The target is Secretion system C-terminal sorting domain-containing protein, from unclassified Bacteroidota.

Target sequence: MTDPCFNYTGVEENVSGTEDFSIFPNPTNGIFLIKSNNGINEIKIYNVLGEKIYKIKDCKQMKSIEINLSYYPKGVYFVKINDNNKIYTQKILIK

Starting antibody Fv, with heavy (H:) and light (L:) chains each numbered sequentially: VH: QVQLLESGGKLVKPGGSLRLSCAASGFTLSDYSMIWIRQAPGKGLEWISYISAEFDAKIYADSLMGRFTISRDNAKNSLYLQMNSLRTEDTAVYYCARASNDDDDESPSSYRASHWGQGTLVTVSS VL: DIVMTQSPLSLPVTPGEPASISCRSSQSLQRPGGGSGLEWYLQKPGQSPQLLIYLASIRFSGVPDRFSGSGSGTDFTLKISRVEAEDAGVYYCMQTYQNTRTFGGGTKVEIK

Folding the sequences together gives this model.
């Protein structure tokens, strides 16, 4: 998996509404977008067993990152997002 | 030194219930994912249940879902297996194991059963 | 669930000679991040199982280097380069690709 934080420039949208971040679509076919008003520095993704299956670091406070896990087994995953102030956790379903 | 000691195995009648315990020493049980594996007399190993450390997710072999419940008590540093609606085919030695991962933070995790208890025998018979 | 099939069911060996045990899965165990979700365990007579190999080919700490694992996709092999008396027991493969793990049926290694 290439490092999407290093080269990602495709979306300039801010997260709107009442949340600091959003992940969509959820459920997903494995391709999803993470948006954050505060920026994103690090993403870790875990399977339901707690095994870390994916990590990106040094995202330089990007506000939008696309993740592709379409070749991973279907099921429930946990996404942890670090914006250098707080760690957020969101459950996603890959189907 | 990591040690796991199962207890509570005994003779029970079909349809009965039994709770197995696994006492952990040498480590904090809540920091690790834990596994139950069983082995019927003269037969092979069967993975049956898993509880994750980070998400407290509970996973069961498909054939056992609904009859068995994995849990832990952090104050007692112990893992449990509650077995209900027992059947003769549940007769087995039951092992607990610690799932552990020595991989560094930069690599994907691979959890494996590195430490096993001695087992406790459950017999389900009329 | 993924079905794991081991062969042979029983393997008599002479001390000092090599041994080879096969494990086949009903679907690929290839992990997206690399490596294969397959482990090997040994249960010596009267003992609890012990881990030998994980990720198809990585020896667990303390396991002698005469044990080696190989394979990918659906076909995996455990080799013992020179069998010793203490290697007697039942060997099991287990897939770790799915969250609900499954063991193979076992291969009994007997010392002649």
């Amino acid at each position: 998996m290439t490092d999407p934080c290093f080269n990602y420039t495709g979306v300039e949208e801010n997260v709107s509404g009442t949340e600091d971040f959003s992940i969509f679509p959820n459920p997903t076919n494995g391709i999803f977008l993470i948006k954050s008003n505060n920026g994103i520095n690090e993403i870790k993704i875990y399977n339901v067993l707690g095994e870390k299956i994916y990590k990106i670091k040094d995202c330089k406070q990007m506000k939008s990152i696309e993740i592709n896990l379409s070749y991973y087994p279907k099921g429930v995953y946990f996404v942890k997002i670090n914006d250098n102030n707080k760690i957020y956790t969101q459950k996603i379903l890959i189907k | 030194q990591v040690q796991l000691l199962e207890s509570g195995g005994k003779l029970v009648k079909p349809g009965g219930s039994l709770r197995l315990s696994c006492a952990a020493s040498g480590f904090t049980l809540s920091d690790y994912s834990m596994i139950w594996i069983r082995q019927a007399p003269g037969k092979g190993l069967e993975w049956i249940s898993y509880i994750s450390a980070e998400f407290d997710a509970k996973i069961y072999a498909d054939s056992l879902m609904g009859r068995f419940t994995i849990s832990r008590d952090n104050a007692k540093n112990s893992l449990y297996l509650q077995m209900n609606s027992l059947r003769t085919e549940d007769t087995a030695v039951y092992y607990c194991a610690r799932a552990s991962n020595d991989d560094d933070d930069e690599s994907p995790s691979s959890y494996r059963a590195s430490h096993w208890g001695q087992g406790t025998l459950v017999t389900v018979s009329s | 669930d993924i079905v794991m099939t081991q062969s042979p069911l029983s393997l008599p060996v002479t001390p000092g000679e090599p041994a080879s045990i096969s494990c086949r899965s009903s679907q690929s165990l290839q992990r997206p991040g690399g490596g294969s979700g397959l482990e090997w365990y040994l249960q010596k007579p009267g003992q609890s199982p012990q881990l030998l190999i994980y990720l198809a080919s990585i020896r667990f700490s303390g396991v002698p280097d005469r044990f080696s694992g190989s394979g990918s996709g659906t076909d995996f092999t455990l080799k013992i380069s020179r069998v010793e008396a203490e290697d007697a027991g039942v060997y099991y493969c287990m897939q770790t690709y799915q969250n609900t793990r499954t063991f193979g049926g076992g291969t009994k290694v007997e010392i002649k």

All structures and binding effects here are computed predictions, not measurements.

Q: Does H:Y50F improve the fit with the target?

A: No, predicted binding is about the same, so the starting design remains the baseline. In CDR-H2, H:Tyr50 packs against target Leu49 and hydrogen-bonds to its backbone. Phenylalanine keeps only the packing, which suggests the ring matters more than the hydroxyl.

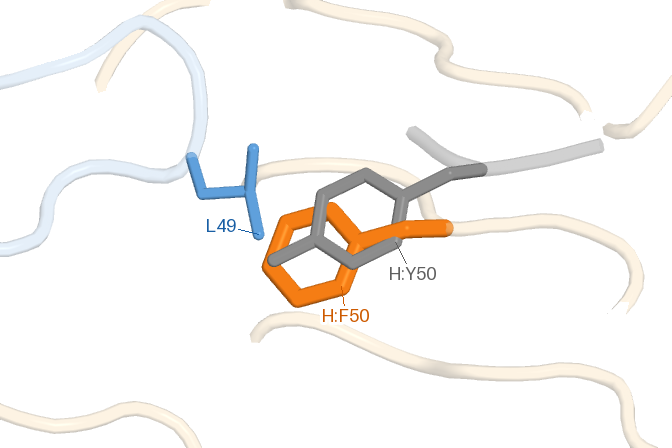
H:Y50F beside target Leu49, with the old side chain gray, the new one orange and target residues blue. Dashes in these pictures mark polar contacts in a single prediction; the text counts only contacts that most of the models share.

Q: Does pairing H:I59L with H:S109D help or hurt?

A: It hurts predicted binding badly and is dropped. In the baseline, H:Ile59 of CDR-H2 rests on target Val48 and Leu49, while H:Ser109 of CDR-H3 hydrogen-bonds to the backbone of target Lys52. The variant has no reliable pose. Aspartate may be repelled by nearby target Glu51, but this design cannot separate the changes.

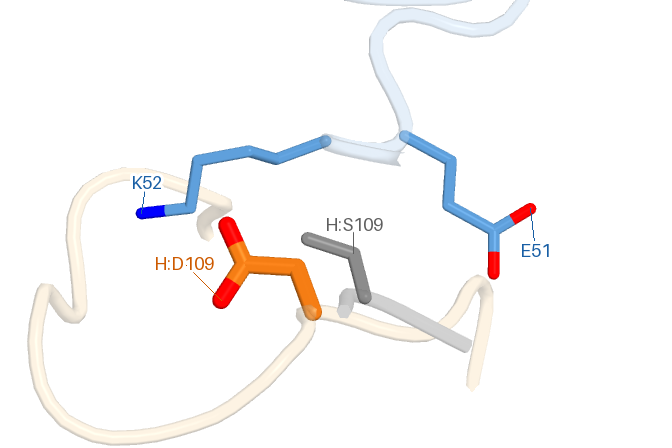
H:S109D near target Glu51 and Lys52.

Q: Briefly: H:S110V and binding?

A: It improves predicted binding and becomes the baseline. Serine and valine alike only graze target Glu51 from this CDR-H3 position, and the salt bridge from H:Glu106 to target Lys57 disappears. The contacts do not explain the gain.

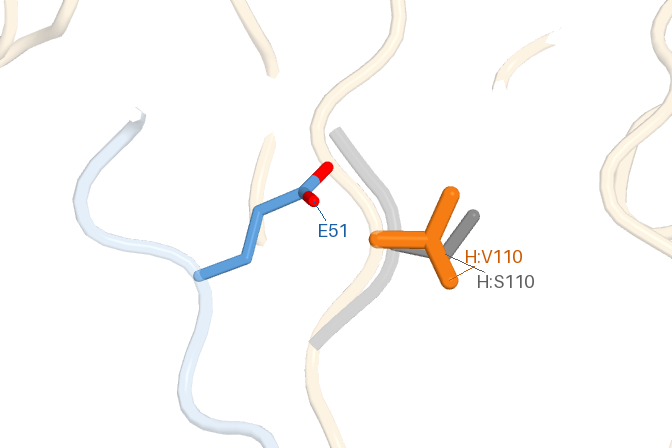
H:S110V near target Glu51.

Q: What does H:S52D do to binding?

A: It impairs modelled binding and is not kept. H:Ser52 in CDR-H2 lies against target Leu49, and aspartate touches Gly50 as well. The cost may come from pressing a charge against a nonpolar patch.

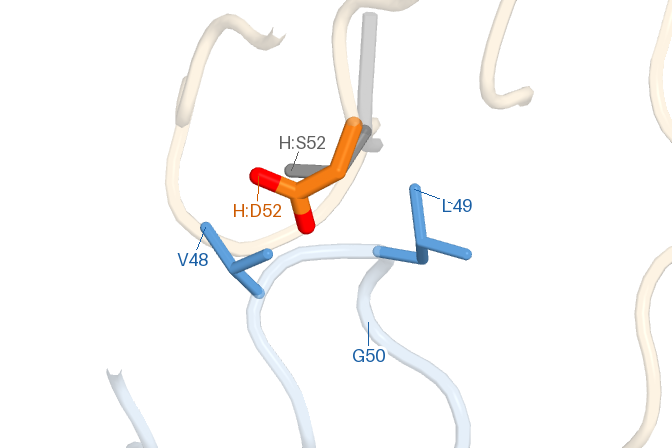
H:S52D with target Val48, Leu49 and Gly50.

Q: Would you call L:R101L a gain or a loss?

A: Seemingly a large loss in predicted binding, so the baseline stands. L:Arg101 in CDR-L3 forms a salt bridge with target Glu51. Leucine cannot pair with that charge, and no dependable pose emerges, suggesting that the bridge anchors the complex.

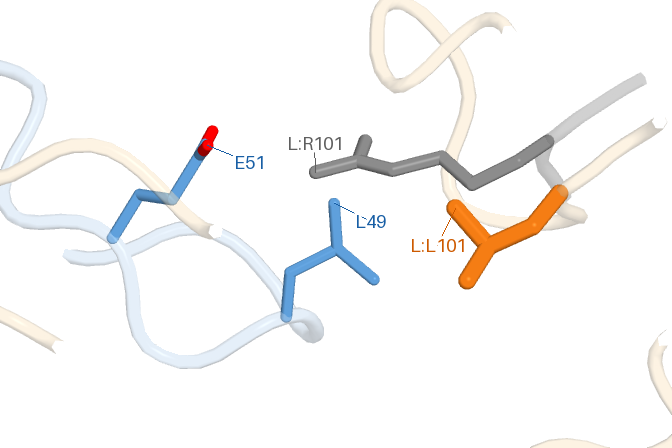
L:R101L with target Leu49 and Glu51.

Q: Do H:I59F and H:S107T together improve the fit?

A: No, predicted binding worsens sharply, and neither is kept. Beforehand, H:Ile59 packs against target Val48 and Leu49, and H:Ser107 in CDR-H3 just brushes target Lys52. Afterward, the binder cannot be placed with confidence. Phenylalanine may be too bulky, though threonine could also be responsible.

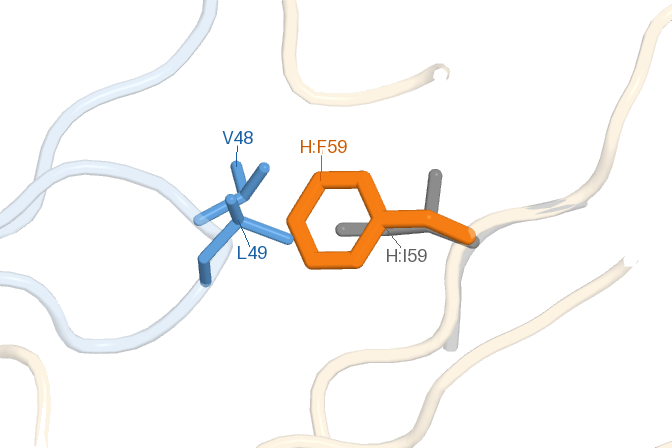
H:I59F, laid onto the earlier design's pose, with target Val48 and Leu49.

Q: Does combining H:S33A and L:P32F help or hurt?

A: It hurts computed binding, so the baseline holds. In CDR-H1, alanine gives up the faint contact of H:Ser33 with target Leu49. In CDR-L1, phenylalanine meets target Tyr71 and Tyr72 just as L:Pro32 does. Neither change can be singled out.

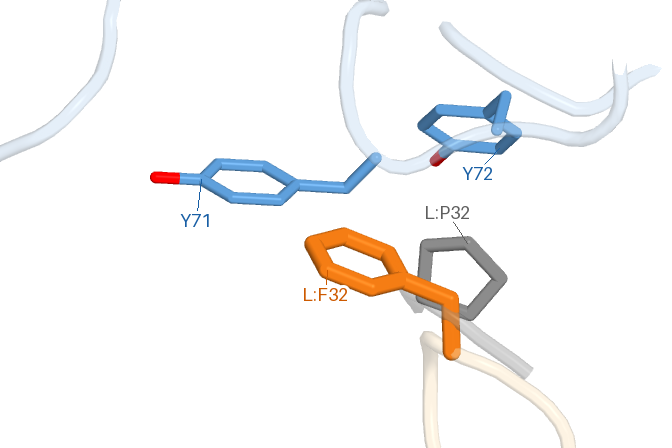
L:P32F against target Tyr71 and Tyr72.

Q: In brief, how does H:I59L alone affect binding?

A: It has little predicted effect and is not adopted. Leucine, similar in size and hydrophobicity to isoleucine, covers the same target Val48 and Leu49, and the bridge from H:Glu106 to target Lys57 returns. This points to H:S109D as the likelier problem in the earlier pair.

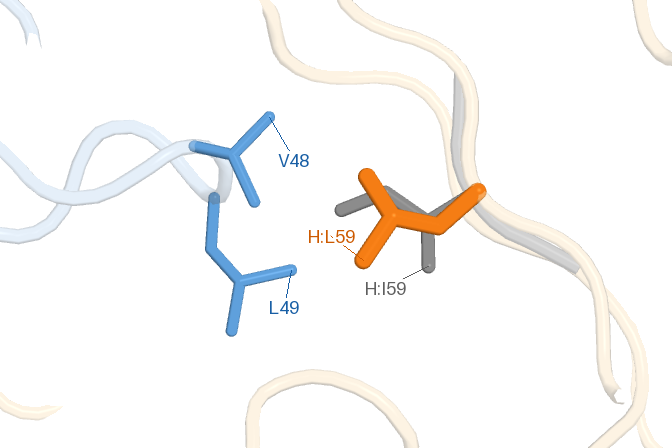
H:I59L against target Val48 and Leu49.

Q: Explain what H:S52D with H:Y111L does to binding.

A: The pair impairs predicted binding and is discarded. H:Asp52 keeps the contact with target Leu49 and adds a hydrogen bond to the Gly50 backbone, while H:Phe55 reaches target Thr89. In CDR-H3, leucine retains the contacts of H:Tyr111 with target Leu49 and Glu51 but loses its packing and hydrogen bond at Gly50. Since H:S52D is unfavorable alone, the leucine's share is unclear.

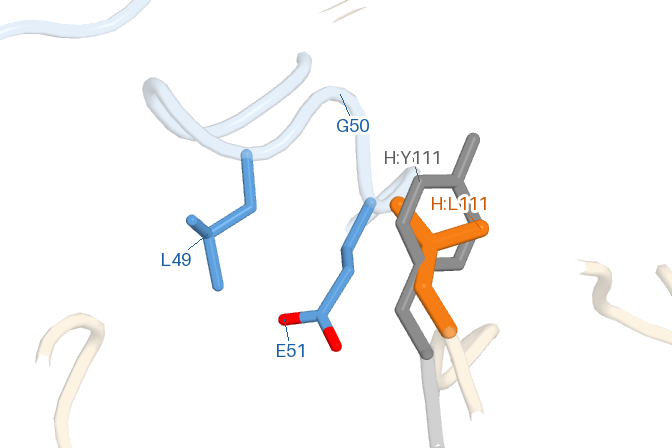
H:Y111L with target Leu49, Gly50 and Glu51.

Q: In your view, is L:P32S a gain or a loss?

A: A loss, by the prediction, so proline stays. Proline packs against target Tyr71 and Tyr72, whereas serine reaches only Tyr72. A small polar side chain probably covers these aromatic rings less well.

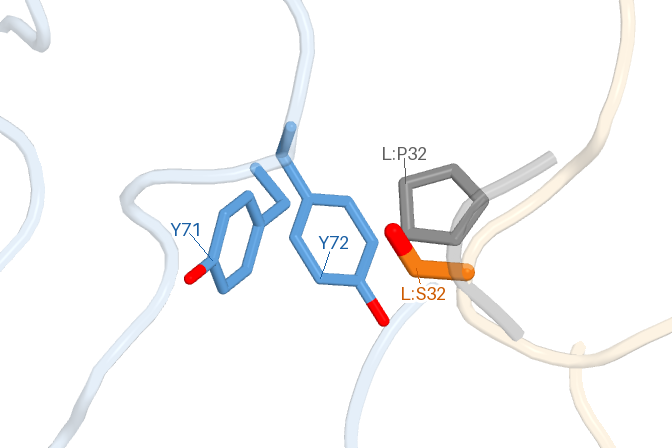
L:P32S with target Tyr71 and Tyr72.

Q: Does H:S109N improve complementarity with the target?

A: No, modelled binding is essentially unchanged, as is the baseline. Asparagine preserves the backbone-to-backbone hydrogen bond with target Lys52 but loses the one made by the serine side chain. That second bond appears dispensable.

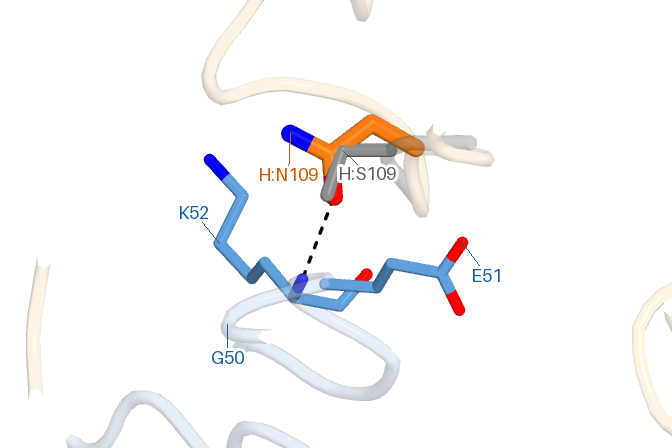
H:S109N beside target Gly50, Glu51 and Lys52.

Q: Do H:Y50D and H:S109L together help or hurt?

A: They hurt predicted binding severely and are dropped. H:Tyr50 ordinarily grips target Leu49, and H:Ser109 bonds to the target Lys52 backbone, but the variant yields no trustworthy pose. Either a charge beside Leu49 or a larger nonpolar group beside that backbone could be responsible.

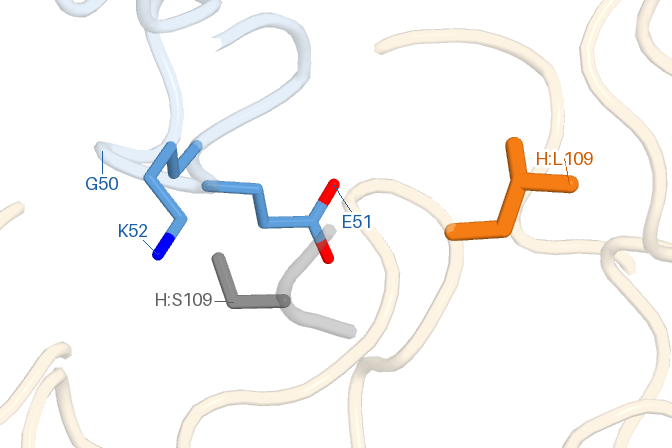
H:S109L, laid onto the earlier design's pose, with target Gly50, Glu51 and Lys52.

Q: Briefly: H:E54W and binding?

A: It greatly impairs predicted binding and is not kept. H:Glu54 in CDR-H2 packs against target Lys80 and forms a salt bridge with it. With tryptophan, no convincing pose is found, perhaps because of the added bulk, the lost charge or both.

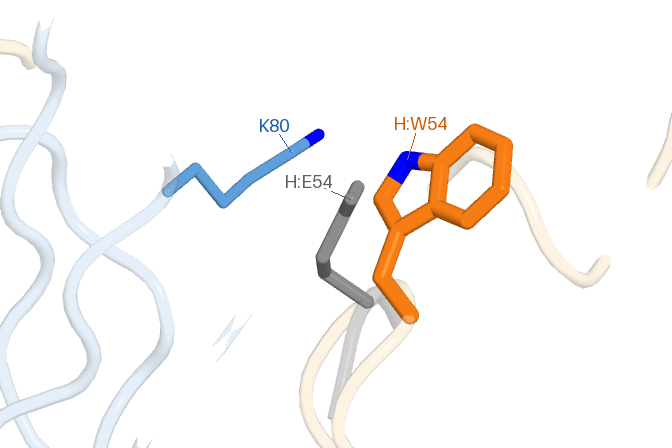
H:E54W near target Lys80.

Q: What does H:A57S do to binding?

A: It enhances predicted binding and joins H:S110V in the baseline. This CDR-H2 alanine merely packs against target Val48. Serine keeps that contact and adds a hydrogen bond to the Val48 backbone, plausibly satisfying a polar group with little extra bulk. The bridge from H:Glu106 to target Lys57 also reappears.

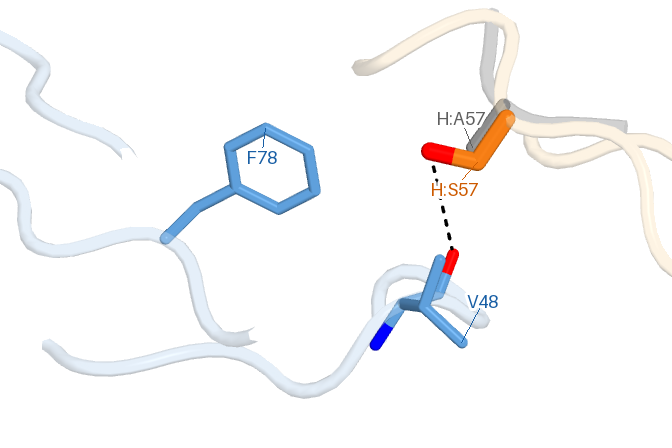
H:A57S with target Val48 and Phe78.

Q: Would you judge H:S109T with H:Y111K a gain or a loss?

A: Seemingly a gain in computed binding, and both enter the baseline. Threonine keeps both of serine's hydrogen bonds to target Lys52 and adds packing against Glu51 and Lys52. Lysine loses tyrosine's hydrogen bond to target Gly50 but preserves the packing on Gly50 and Glu51 and the backbone bond to Glu51. Its charge may suit Glu51, though no salt bridge appears. Meanwhile, H:Glu54 trades its bridge with target Lys80 for contact with Gly50. Neither change can take sole credit.

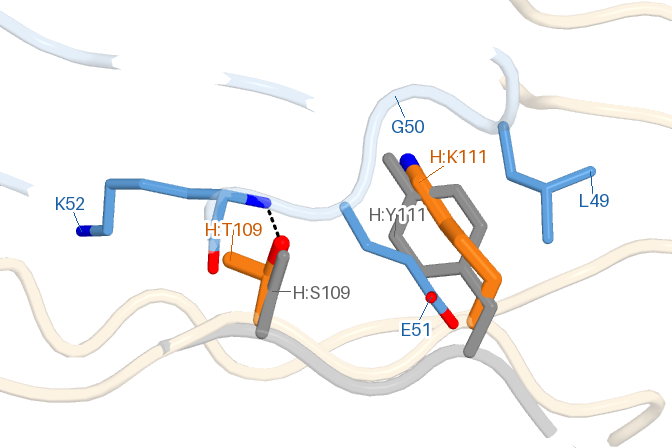
H:Y111K and H:S109T with target Leu49, Gly50, Glu51 and Lys52.

Q: Does L:P32I improve the fit at the interface?

A: No, predicted binding stays about level, and the baseline keeps proline. Isoleucine contacts the same target Tyr71 and Tyr72. Taken with the serine and phenylalanine designs, this suggests that a medium-sized nonpolar side chain suffices.

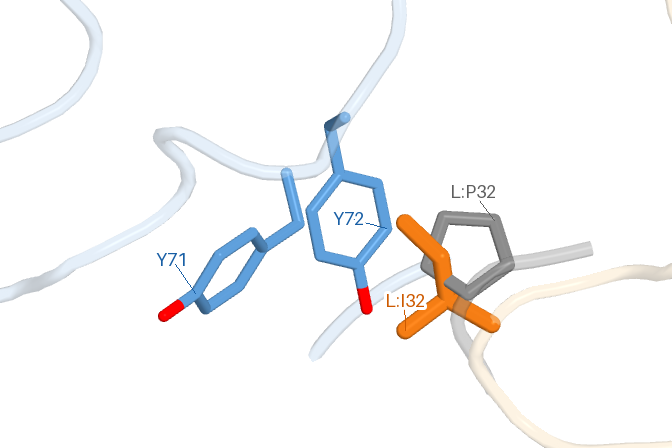
L:P32I against target Tyr71 and Tyr72.

Q: Does H:Y50D alone help or hurt?

A: It hurts predicted binding greatly and is discarded. Aspartate still touches target Leu49 but loses the hydrogen bond to its backbone. H:Ser52 and H:Ile59 also lose Leu49, and H:Phe55 loses target Gly50. New contacts do not compensate: H:Ser57 with target Phe78, L:Arg31 with Glu51, and L:Asn99 with Asn47. Because phenylalanine is tolerated here, the likely cause is replacing a ring with a charge. This change could also account for the earlier loss alongside H:S109L.

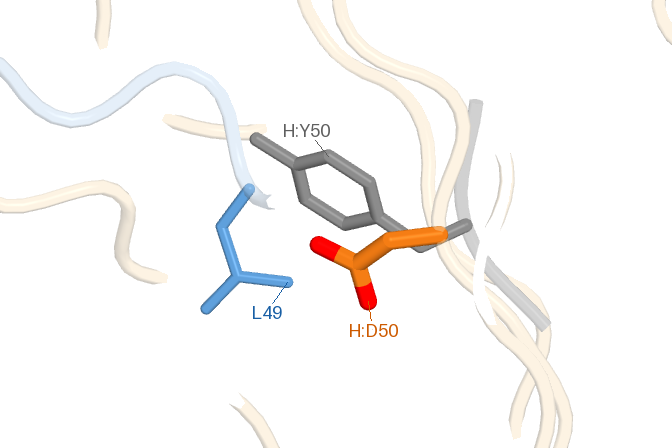
H:Y50D beside target Leu49.

Q: In short, how do H:F55N and L:N99Q together affect binding?

A: They strongly impair modelled binding, and the baseline stands. H:Phe55 in CDR-H2 nestles among target Tyr46, Gly50, Phe78 and Lys80. Asparagine keeps only Phe78 and hydrogen-bonds to the backbone of target Asn47 and Val48, while H:Ser57 loses its own bond to Val48. In CDR-L3, glutamine packs against target Val48 and Leu49 as L:Asn99 does. The lost aromatic packing is the likelier cause, though neither change is tested alone.

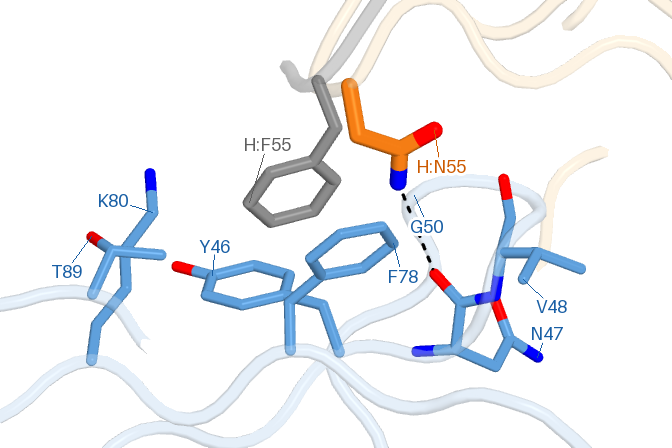
H:F55N among target Tyr46, Asn47, Val48, Gly50, Phe78, Lys80 and Thr89.

The best design carries H:A57S, H:S109T, H:S110V and H:Y111K. It is predicted to bind far better than the start, with moderate confidence in its interface.

Final sequence: VH: QVQLLESGGKLVKPGGSLRLSCAASGFTLSDYSMIWIRQAPGKGLEWISYISAEFDSKIYADSLMGRFTISRDNAKNSLYLQMNSLRTEDTAVYYCARASNDDDDESPTVKRASHWGQGTLVTVSS VL: DIVMTQSPLSLPVTPGEPASISCRSSQSLQRPGGGSGLEWYLQKPGQSPQLLIYLASIRFSGVPDRFSGSGSGTDFTLKISRVEAEDAGVYYCMQTYQNTRTFGGGTKVEIK

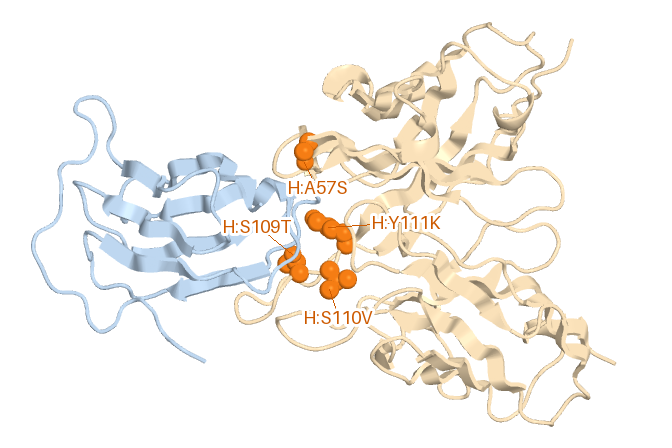
The final complex, with the target pale blue, the binder pale orange and side chains that differ from the start as orange spheres.

The predictions favor a binder that surrounds the target's loop from Val48 to Lys52. Its hydrophobic Val48 and Leu49 suit an aromatic ring at H:50, isoleucine or leucine at H:59, and serines at H:52 and H:57. Phenylalanine at H:55 appears to suit the neighboring patch around target Tyr46 and Phe78.

On the charged side, the models favor arginine at L:101 opposite target Glu51. They also favor a CDR-H3 that bonds to the backbone of target Glu51 and Lys52, with H:Thr109 and H:Lys111 as a pair and valine between them. Acidic H:Asp105 and H:Glu106 meet the target's lysines, though neither is tested. At L:32, proline or isoleucine covers target Tyr71 and Tyr72.

The predictions argue against aspartate at H:50, H:52 and probably H:109, tryptophan at H:54, serine at L:32 and leucine at L:101. Phenylalanine at H:59 and asparagine at H:55 are also suspect, though each appears only alongside another change.